The starting design is a nanobody of 119 residues directed at a sequence from the bacterial DNA mismatch repair protein MutS.

Target: MKNNGEMDAVEIPIDGTLDLHGFRPADIGDLVEAYLHECRSREILRGRIIHGKGIGTLRETVHATLRKLSFVKGFRLGDESSGSWGATLFELQPQDK

Starting nanobody: QVQLVESGGGLVQAGGSLRLSCAASGITLKKYRVGWYRQAPGKERELVAGITPGGIIAYYADSVKGRFTISRDNAKNTVYLQMNSLKPEDTAVYYCAATDYDDPSLQYWGQGTQVTVSS

Modelled complex:
């Protein structure tokens, strides 16, 4: 990666599923926030963030970020019955307009 | 006072490359979602590529994936579109636009730059 004042973005489809595999923990908060804004602007109001199973820093960072965002209606951990094991399911408030 | 200026368009043969620039004054592009759009004669304007505030996430239309790359240089207050493997169907006027996340009606548009791809 060459950094001569130019920043490379990561290509991520805006389809309601964000997979955090391979991202640095320090980038997770900003990534989740940007992703949810993009989802909201496309009226994708429900989705999931894949962070892996168990109790870990990644999951806690995701939940802390979701609590800060005023347009997040709610979130919960996924489980086997929801088919979203290792993920957090989120719901967003629609954008006024 | 706010101005977005596109540059880098022109005439190129199929298979060639062009790099478009969108330079801003009067706003700090880092704070805005920036998109490249294109409009060919007789067709609707379509999103080509977008980049989020801060530059973490990029996204692309299916028709340009793998060929086009959007990037951001915050020091120069500029967003780029690298266009490779150009096809005649990429011929269009290309526009950049900056949109506020909190107020989507707050949009700034450039005047456009012509890209023409000959076979």
């Amino acid at each position: 990666m060459k950094n001569n004042g130019e920043m490379d973005a990561v290509e991520i489809p805006i389809d309601g599923t964000l997979d955090l595999h391979g991202f640095r923990p320090a980038d997770i908060g900003d990534l989740v926030e940007a992703y949810l804004h993009e989802c909201r602007s496309r009226e994708i109001l429900r989705g999931r963030i894949i962070h892996g199973k168990g109790i870990g820093t990644l999951r806690e960072t995701v939940h802390a970020t979701l609590r800060k965002l005023s347009f997040v209606k709610g979130f919960r951990l996924g489980d086997e019955s929801s088919g979203s094991w290792g993920a957090t399911l989120f719901e967003l408030q629609p954008q006024d307009k | 006072q706010v101005q977005l200026v596109e540059s880098g368009g022109g005439l190129v043969q199929a298979g060639g490359s062009l790099r478009l620039s969108c330079a801003a004054s009067g706003i700090t592009l880092k704070k805005y979602r920036v998109g490249w759009y294109r409009q060919a004669p007789g067709k609707e304007r379509e999103l080509v590529a977008g980049i989020t505030p801060g530059g973490i996430i990029a996204y692309y239309a299916d028709s340009v994936k793998g060929r086009f790359t959007i990037s951001r240089d915050n020091a120069k207050n500029t967003v780029y579109l690298q266009m490779n493997s150009l096809k005649p169907e990429d011929t269009a006027v290309y526009y950049c636009a900056a949109t506020d996340y909190d107020d989507p009606s707050l949009q700034y548009w450039g005047q456009g730059t012509q890209v023409t791809v000959s076979s």

Residues are numbered sequentially along each chain, without an antibody numbering scheme. All structures and outcomes here are computed predictions that no measurement has confirmed.

The nanobody sits mainly on its CDR2, between a target loop and a target helix. Binder I56 and A58 form backbone hydrogen bonds with the loop at V10 and I12, while binder I57 lies against target I12, L31 and Y35. On the helix, target E38 forms a salt bridge with binder R33 of CDR1 and hydrogen bonds with binder Y59 of CDR2 and Y101 of CDR3. Edits refer to binder positions, and each mutant is built on and compared with the baseline, the best design so far.

Mutant 1 changes G to R at position 54, Y to R at 101 and P to A at 104. Predicted affinity decreases, and no reliable binding pose emerges. In the baseline, G54 only grazes target M7, Y101 rests on target H37 while bonding to E38, and P104 touches target Q95. Losing the tyrosine is a plausible cause, though the edits cannot be separated.

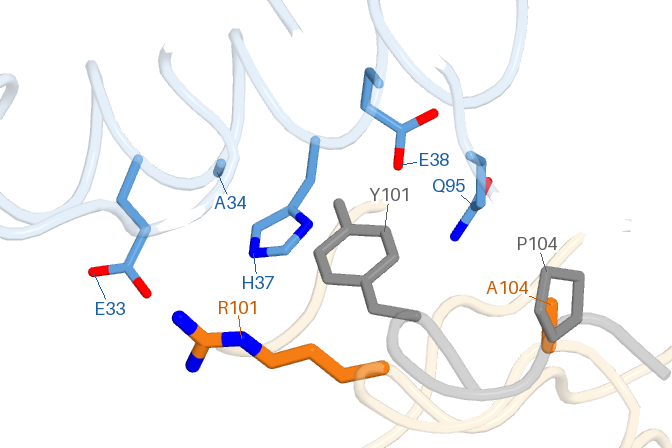
Y101R and P104A laid onto the earlier pose near target H37, E38 and Q95, with old side chains gray, new ones orange and target residues blue. Dashes in these pictures mark polar contacts in a single prediction; the discussion ignores those that don't recur across predictions.

Mutant 2 changes T to G at position 52, I to R at 56 and I to V at 57. It is predicted to bind worse, and its placement is uncertain. T52 lies against target A34 and E38, and both isoleucines touch target L31. Shortening two side chains and charging a third probably weakens this largely nonpolar contact.

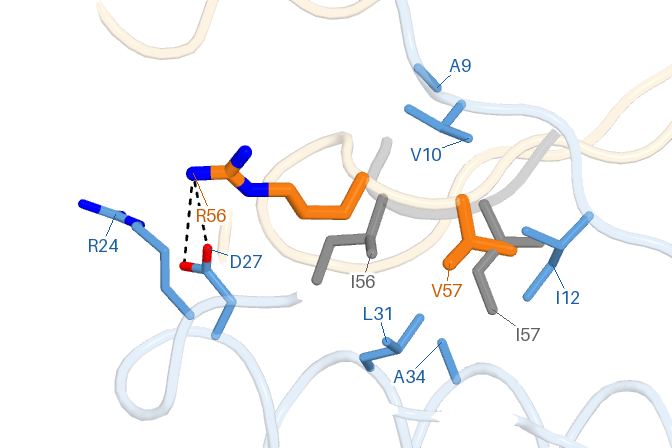
I57V and I56R near target V10, I12, L31 and A34.

With R to Y at position 33 and A to Y at 58, mutant 3 sees computed binding go down. No dependable pose results. Tyrosine cannot reproduce the salt bridge from R33 to target E38, and a ring at 58 may crowd the backbone pairing with the target loop.

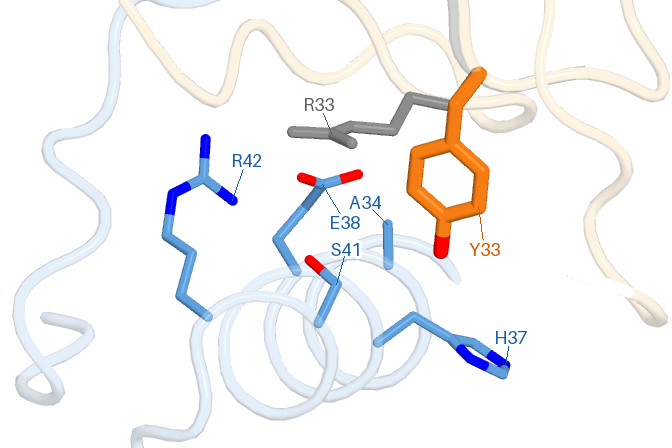
R33Y laid onto the earlier pose near target H37, E38 and R42.

Mutant 4 carries T to Y at position 52 and I to P at 56. Predicted affinity falls, without a settled pose. Tyrosine may be too large for the threonine's place against the target helix. Proline lacks an amide hydrogen and restricts the backbone, which could disturb the pairing with target V10.

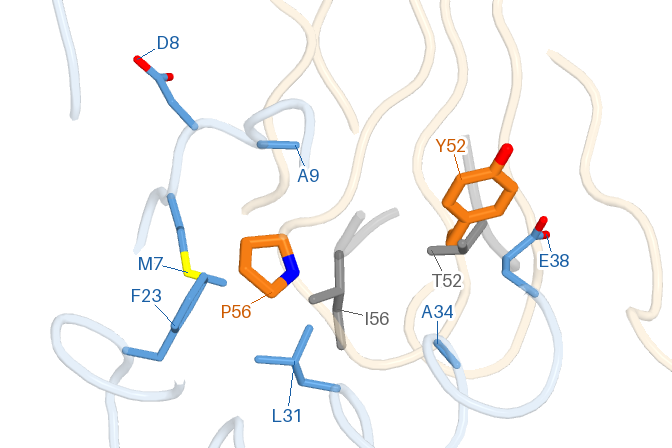
I56P and T52Y near target A9, L31, A34 and E38.

Mutant 5 changes G to K at position 54, I to L at 57 and Y to K at 59. Predicted affinity increases greatly, and this becomes the baseline. K54 forms a salt bridge with target D30, which glycine could not reach. L57 keeps the contacts with target I12, L31 and Y35 and adds A34. K59 gives up the hydrogen bond to target E38 and sits near the like-charged target R42. Along the loop, binder Y60 trades packing against target E11 for a backbone hydrogen bond, and binder A58 loses its bond to target I12. The new salt bridge and fuller packing are plausible contributors, but no edit is isolated.

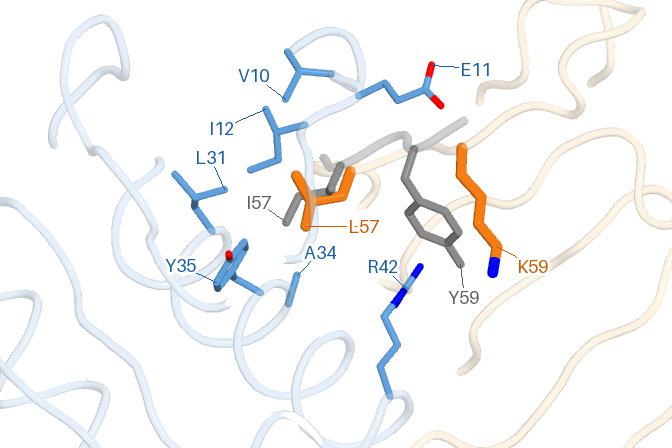
I57L and Y59K near target I12, L31, A34, Y35 and R42.

In mutant 6, the edits are K to S at position 30, in CDR1, and D to H at 100, in CDR3. Computed binding goes up, and both join the baseline. Neither position touches the target consistently before or after, so the contacts do not explain the gain.

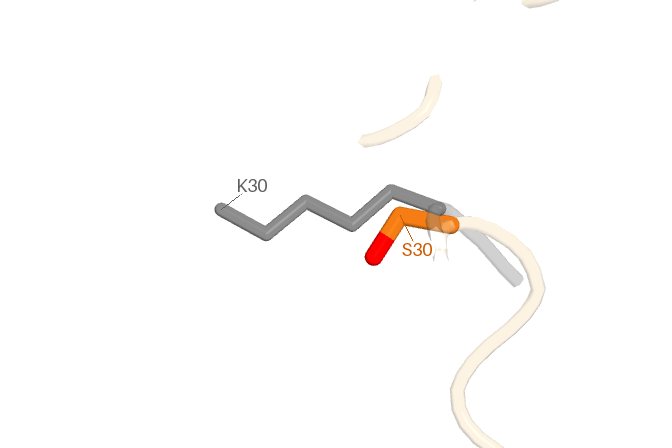
K30S, with no target residue close enough to be drawn.

Mutant 7 reverts L to I at position 57 and K to Y at 59. It is predicted to bind worse. I57 touches the same four target residues as leucine, Y59 regains the hydrogen bond to target E38, and binder R33 gains one to target S41. However, binder Y60 loses its backbone bond to target E11, and binder I56 loses a contact it has in the baseline with target D27. Extra bonds to the helix apparently do not make up for these changes.

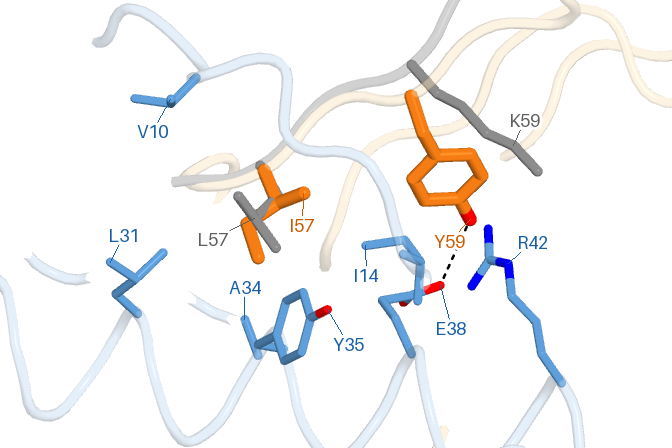
L57I and K59Y near target L31, Y35, E38 and R42.

Mutant 8 changes I to F at position 51 and Y to T at 101. Predicted affinity decreases sharply, and the model cannot place the nanobody with confidence. Phenylalanine may crowd target A9, which I51 touches. Threonine is probably too short to replace Y101, which in this baseline rests on target H37 and bonds to both E38 and the A34 backbone.

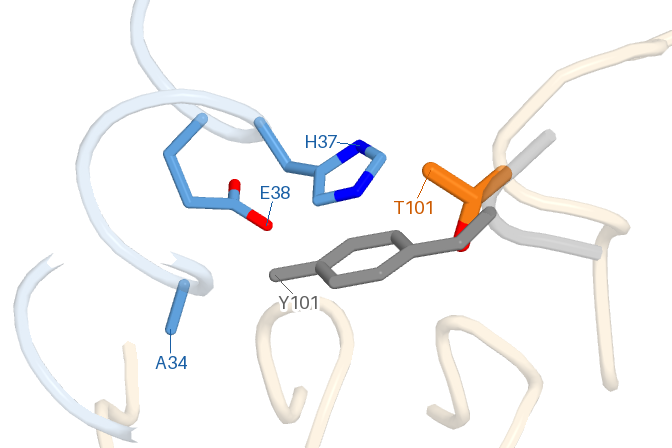
Y101T laid onto the earlier pose near target A34, H37 and E38.

Mutant 9 pairs R to G at position 33 with I to P at 56. Computed binding goes far down, with no reliable pose. Glycine removes the salt bridge to target E38, and proline replaces a side chain spanning target D27, D30 and L31. Either could be responsible.

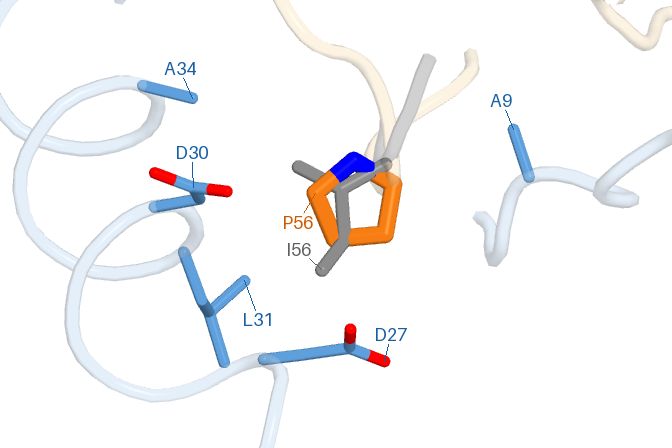
I56P near target D27, D30 and L31.

Mutant 10 changes I to W at position 51, G to K at 55 and I to R at 56. It is predicted to bind much worse, and its pose is unresolved. I51 and G55 both lie by target A9, where larger residues may not fit. Arginine at 56 could complement the nearby target aspartates but is a poor partner for target L31.

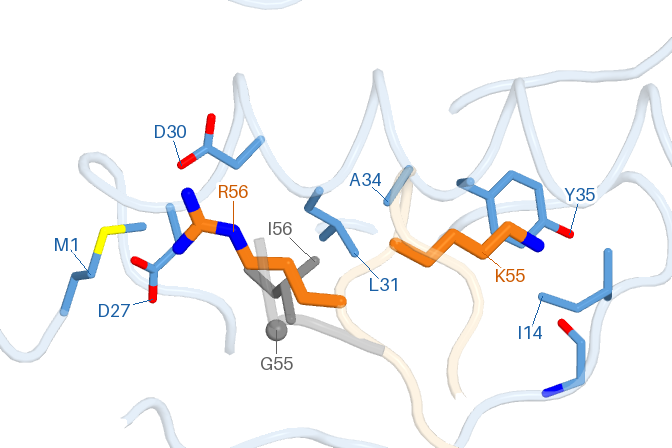
I56R and G55K laid onto the earlier pose near target D27, D30 and L31.

Mutant 11 reverts K to G at position 54 and K to Y at 59. Predicted affinity drops steeply. G54 has no stable contact, so the salt bridge to target D30 disappears. Y59 bonds to target E38 and touches I14 and R42, but target E11 loses both its backbone bond with binder Y60 and the baseline's salt bridge with binder K65. Mutant 7 also carries Y59 but keeps K54 and loses less, which suggests that K54 matters.

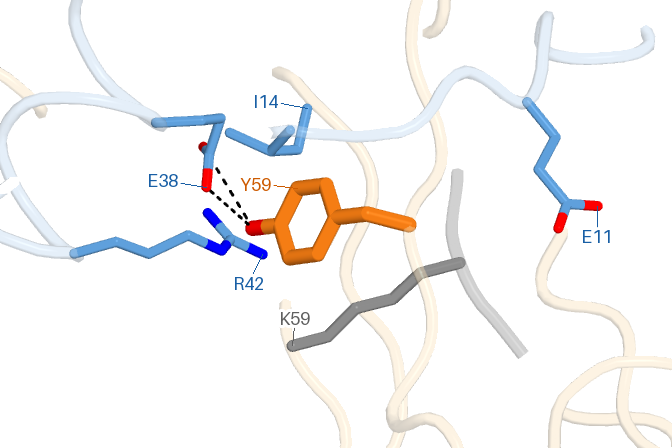
K59Y near target E11, I14, E38 and R42.

For mutant 12, A to K at position 58 and P to T at 104, computed binding goes down substantially. K58 loses the backbone bond to target V10 and only skims the loop, while T104 scarcely reaches target Q95. Binder Y101 also loses its hydrogen bond to target E38, so the interface appears to loosen at both CDR2 and CDR3.

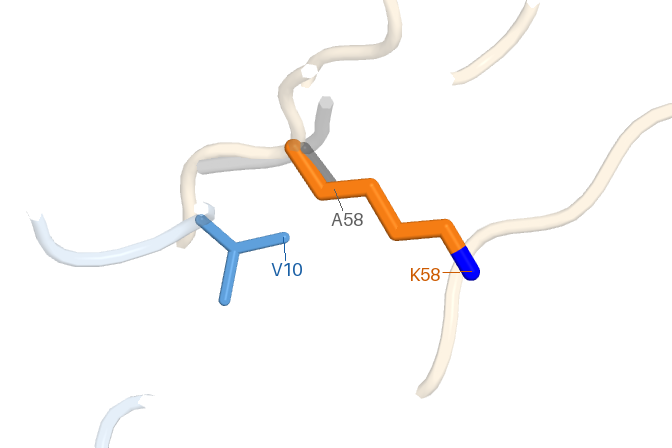
A58K beside target V10, with the old binder laid onto the new pose.

Mutant 13 changes T to L at position 52 and A to V at 58. It is predicted to bind far worse, and no convincing pose forms. Both edits add bulk, one against target A34 and E38 and the other at the backbone pairing with target V10, where room may be limited.

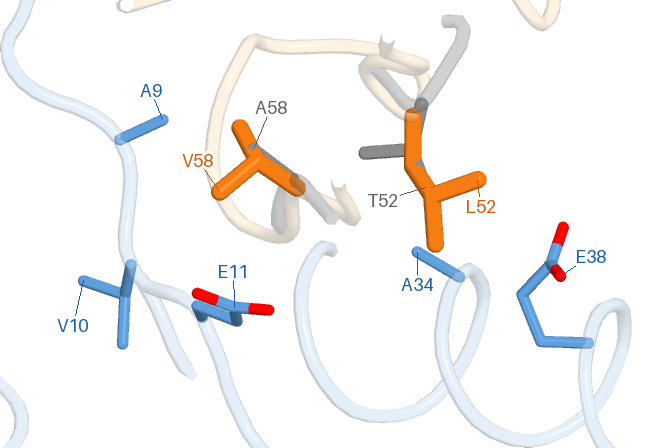
A58V and T52L near target V10, A34 and E38.

Mutant 14 combines T to V at position 52, K to Y at 59 and Y to W at 101. Predicted affinity decreases markedly. V52 keeps the threonine's contacts. W101 lies against target E33, A34 and H37 but loses both of the tyrosine's hydrogen bonds. Y59 again bonds to target E38, while the bonds from binder Y60 and K65 to target E11 again vanish. Broader packing seems a poor substitute for these polar interactions.

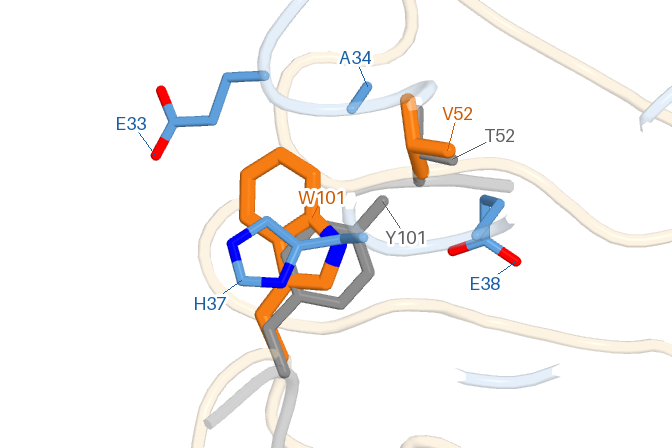
Y101W and T52V near target E33, A34, H37 and E38.

Mutant 15 changes R to H at position 33, I to F at 56 and Y to H at 101. Computed binding falls heavily, leaving the pose uncertain. Histidine is shorter than either residue it replaces and mostly uncharged, so both links to target E38 are at risk. Phenylalanine may also fit poorly against target D27, D30 and L31.

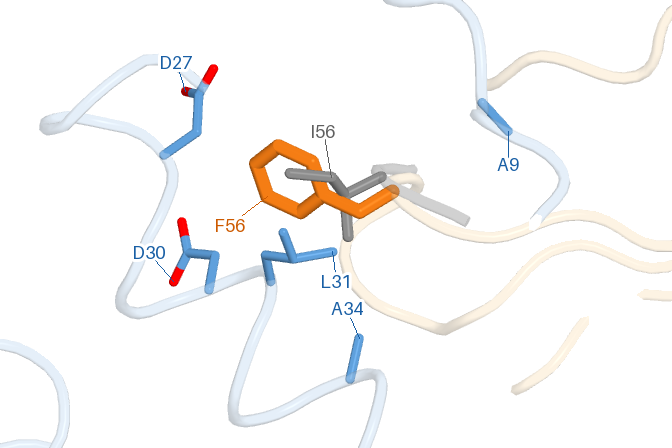
I56F near target D27, D30 and L31.

Mutant 16 carries R to H at position 33, K to R at 59 and P to L at 104. It is predicted to bind much worse and lacks a trustworthy pose. The salt bridge to target E38 is probably lost, R59 keeps a positive charge near target R42, and leucine frees the CDR3 backbone beside target Q95. Their separate effects are unknown.

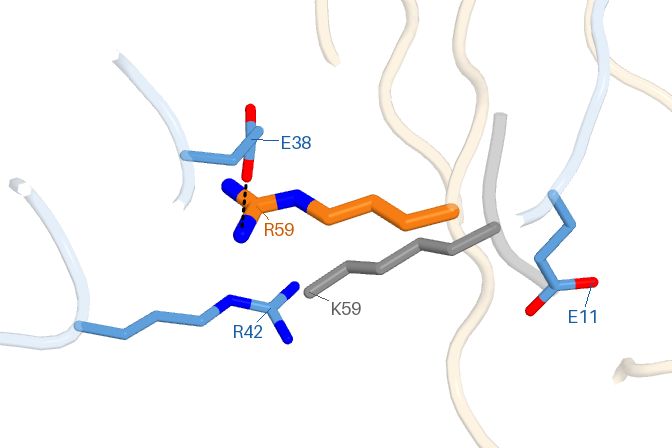
K59R near target E11, E38 and R42.

Mutant 17 changes G to L at position 55, Y to V at 101 and D to Q at 102. Predicted affinity decreases strongly, with no clear placement. G55 grazes target M7, D8 and A9, and D102 only brushes target H37. Valine cannot supply the tyrosine's side-chain hydrogen bonding, and leucine may strain a backbone that suits glycine.

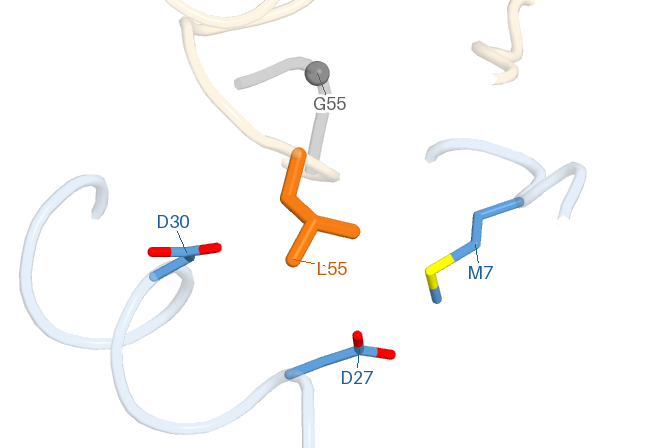
G55L near target M7, D27 and D30.

With L to I at position 57 and A to T at 58, mutant 18 is predicted to bind far worse. I57 keeps the leucine's partners, T58 keeps the backbone bond to target V10, and binder I56 loses contact with target D27. These small changes do not explain so large a drop, though the milder loss with I57 in mutant 7 hints that T58 contributes.

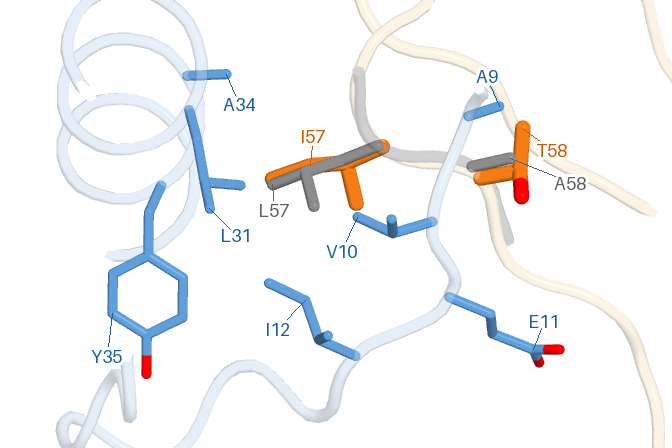
L57I and A58T near target V10, I12, L31 and Y35.

Mutant 19 changes L to N at position 57 and K to R at 59. Computed binding goes down sharply, and no reliable pose remains. Asparagine puts a polar amide where leucine meets target I12, L31, A34 and Y35, a likely penalty. R59, which retains the charge near target R42, may also contribute.

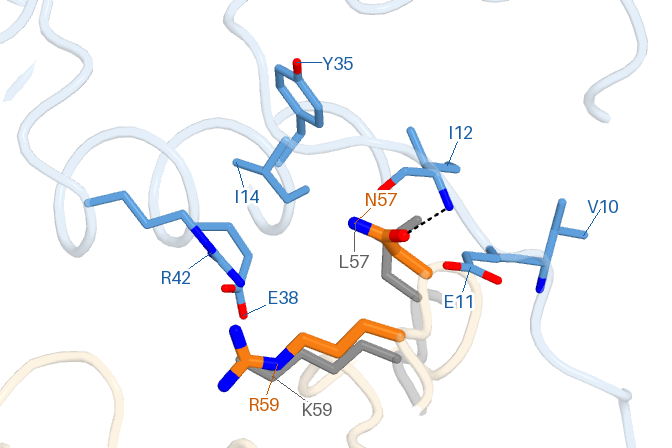
L57N and K59R near target I12, Y35, E38 and R42.

The best design overall is mutant 6. It carries K to S at position 30, G to K at 54, I to L at 57, Y to K at 59 and D to H at 100. It is predicted to bind far better than the start, and its modelled interface is moderately confident.

Final nanobody: QVQLVESGGGLVQAGGSLRLSCAASGITLSKYRVGWYRQAPGKERELVAGITPKGILAKYADSVKGRFTISRDNAKNTVYLQMNSLKPEDTAVYYCAATHYDDPSLQYWGQGTQVTVSS

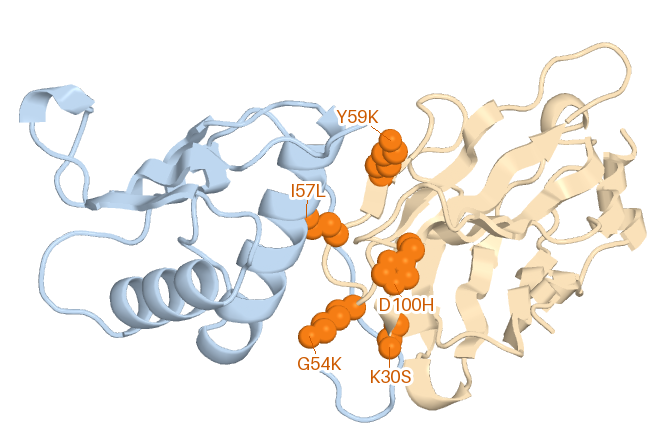
The final complex, with the target pale blue, the binder pale orange and the side chains that differ from the start as orange spheres.

The predictions favor a binder whose CDR2 pairs with the target loop and fills the nonpolar patch beside it. That means aliphatic side chains at binder I51, I56 and L57, facing target A9, I12, L31, A34 and Y35, and small residues at T52, G55 and A58. Around this core, they favor positive charges at binder R33, K54 and K65 to meet target E38, D30 and E11. They also favor binder Y101, which offers target H37 a ring and E38 a hydrogen bond, and P104 against target Q95. Binder K59 appears preferable to tyrosine despite the nearby target R42, perhaps because it lets binder Y60 bond to target E11. Binder S30 and H100 are favored together, for reasons the contacts leave open.

The changes to avoid are added bulk at binder positions 51, 52, 55 and 58, proline or arginine at 56, a polar residue at 57, and replacement of R33 or Y101. Every mutant combines several edits, so these preferences for individual positions remain inferences.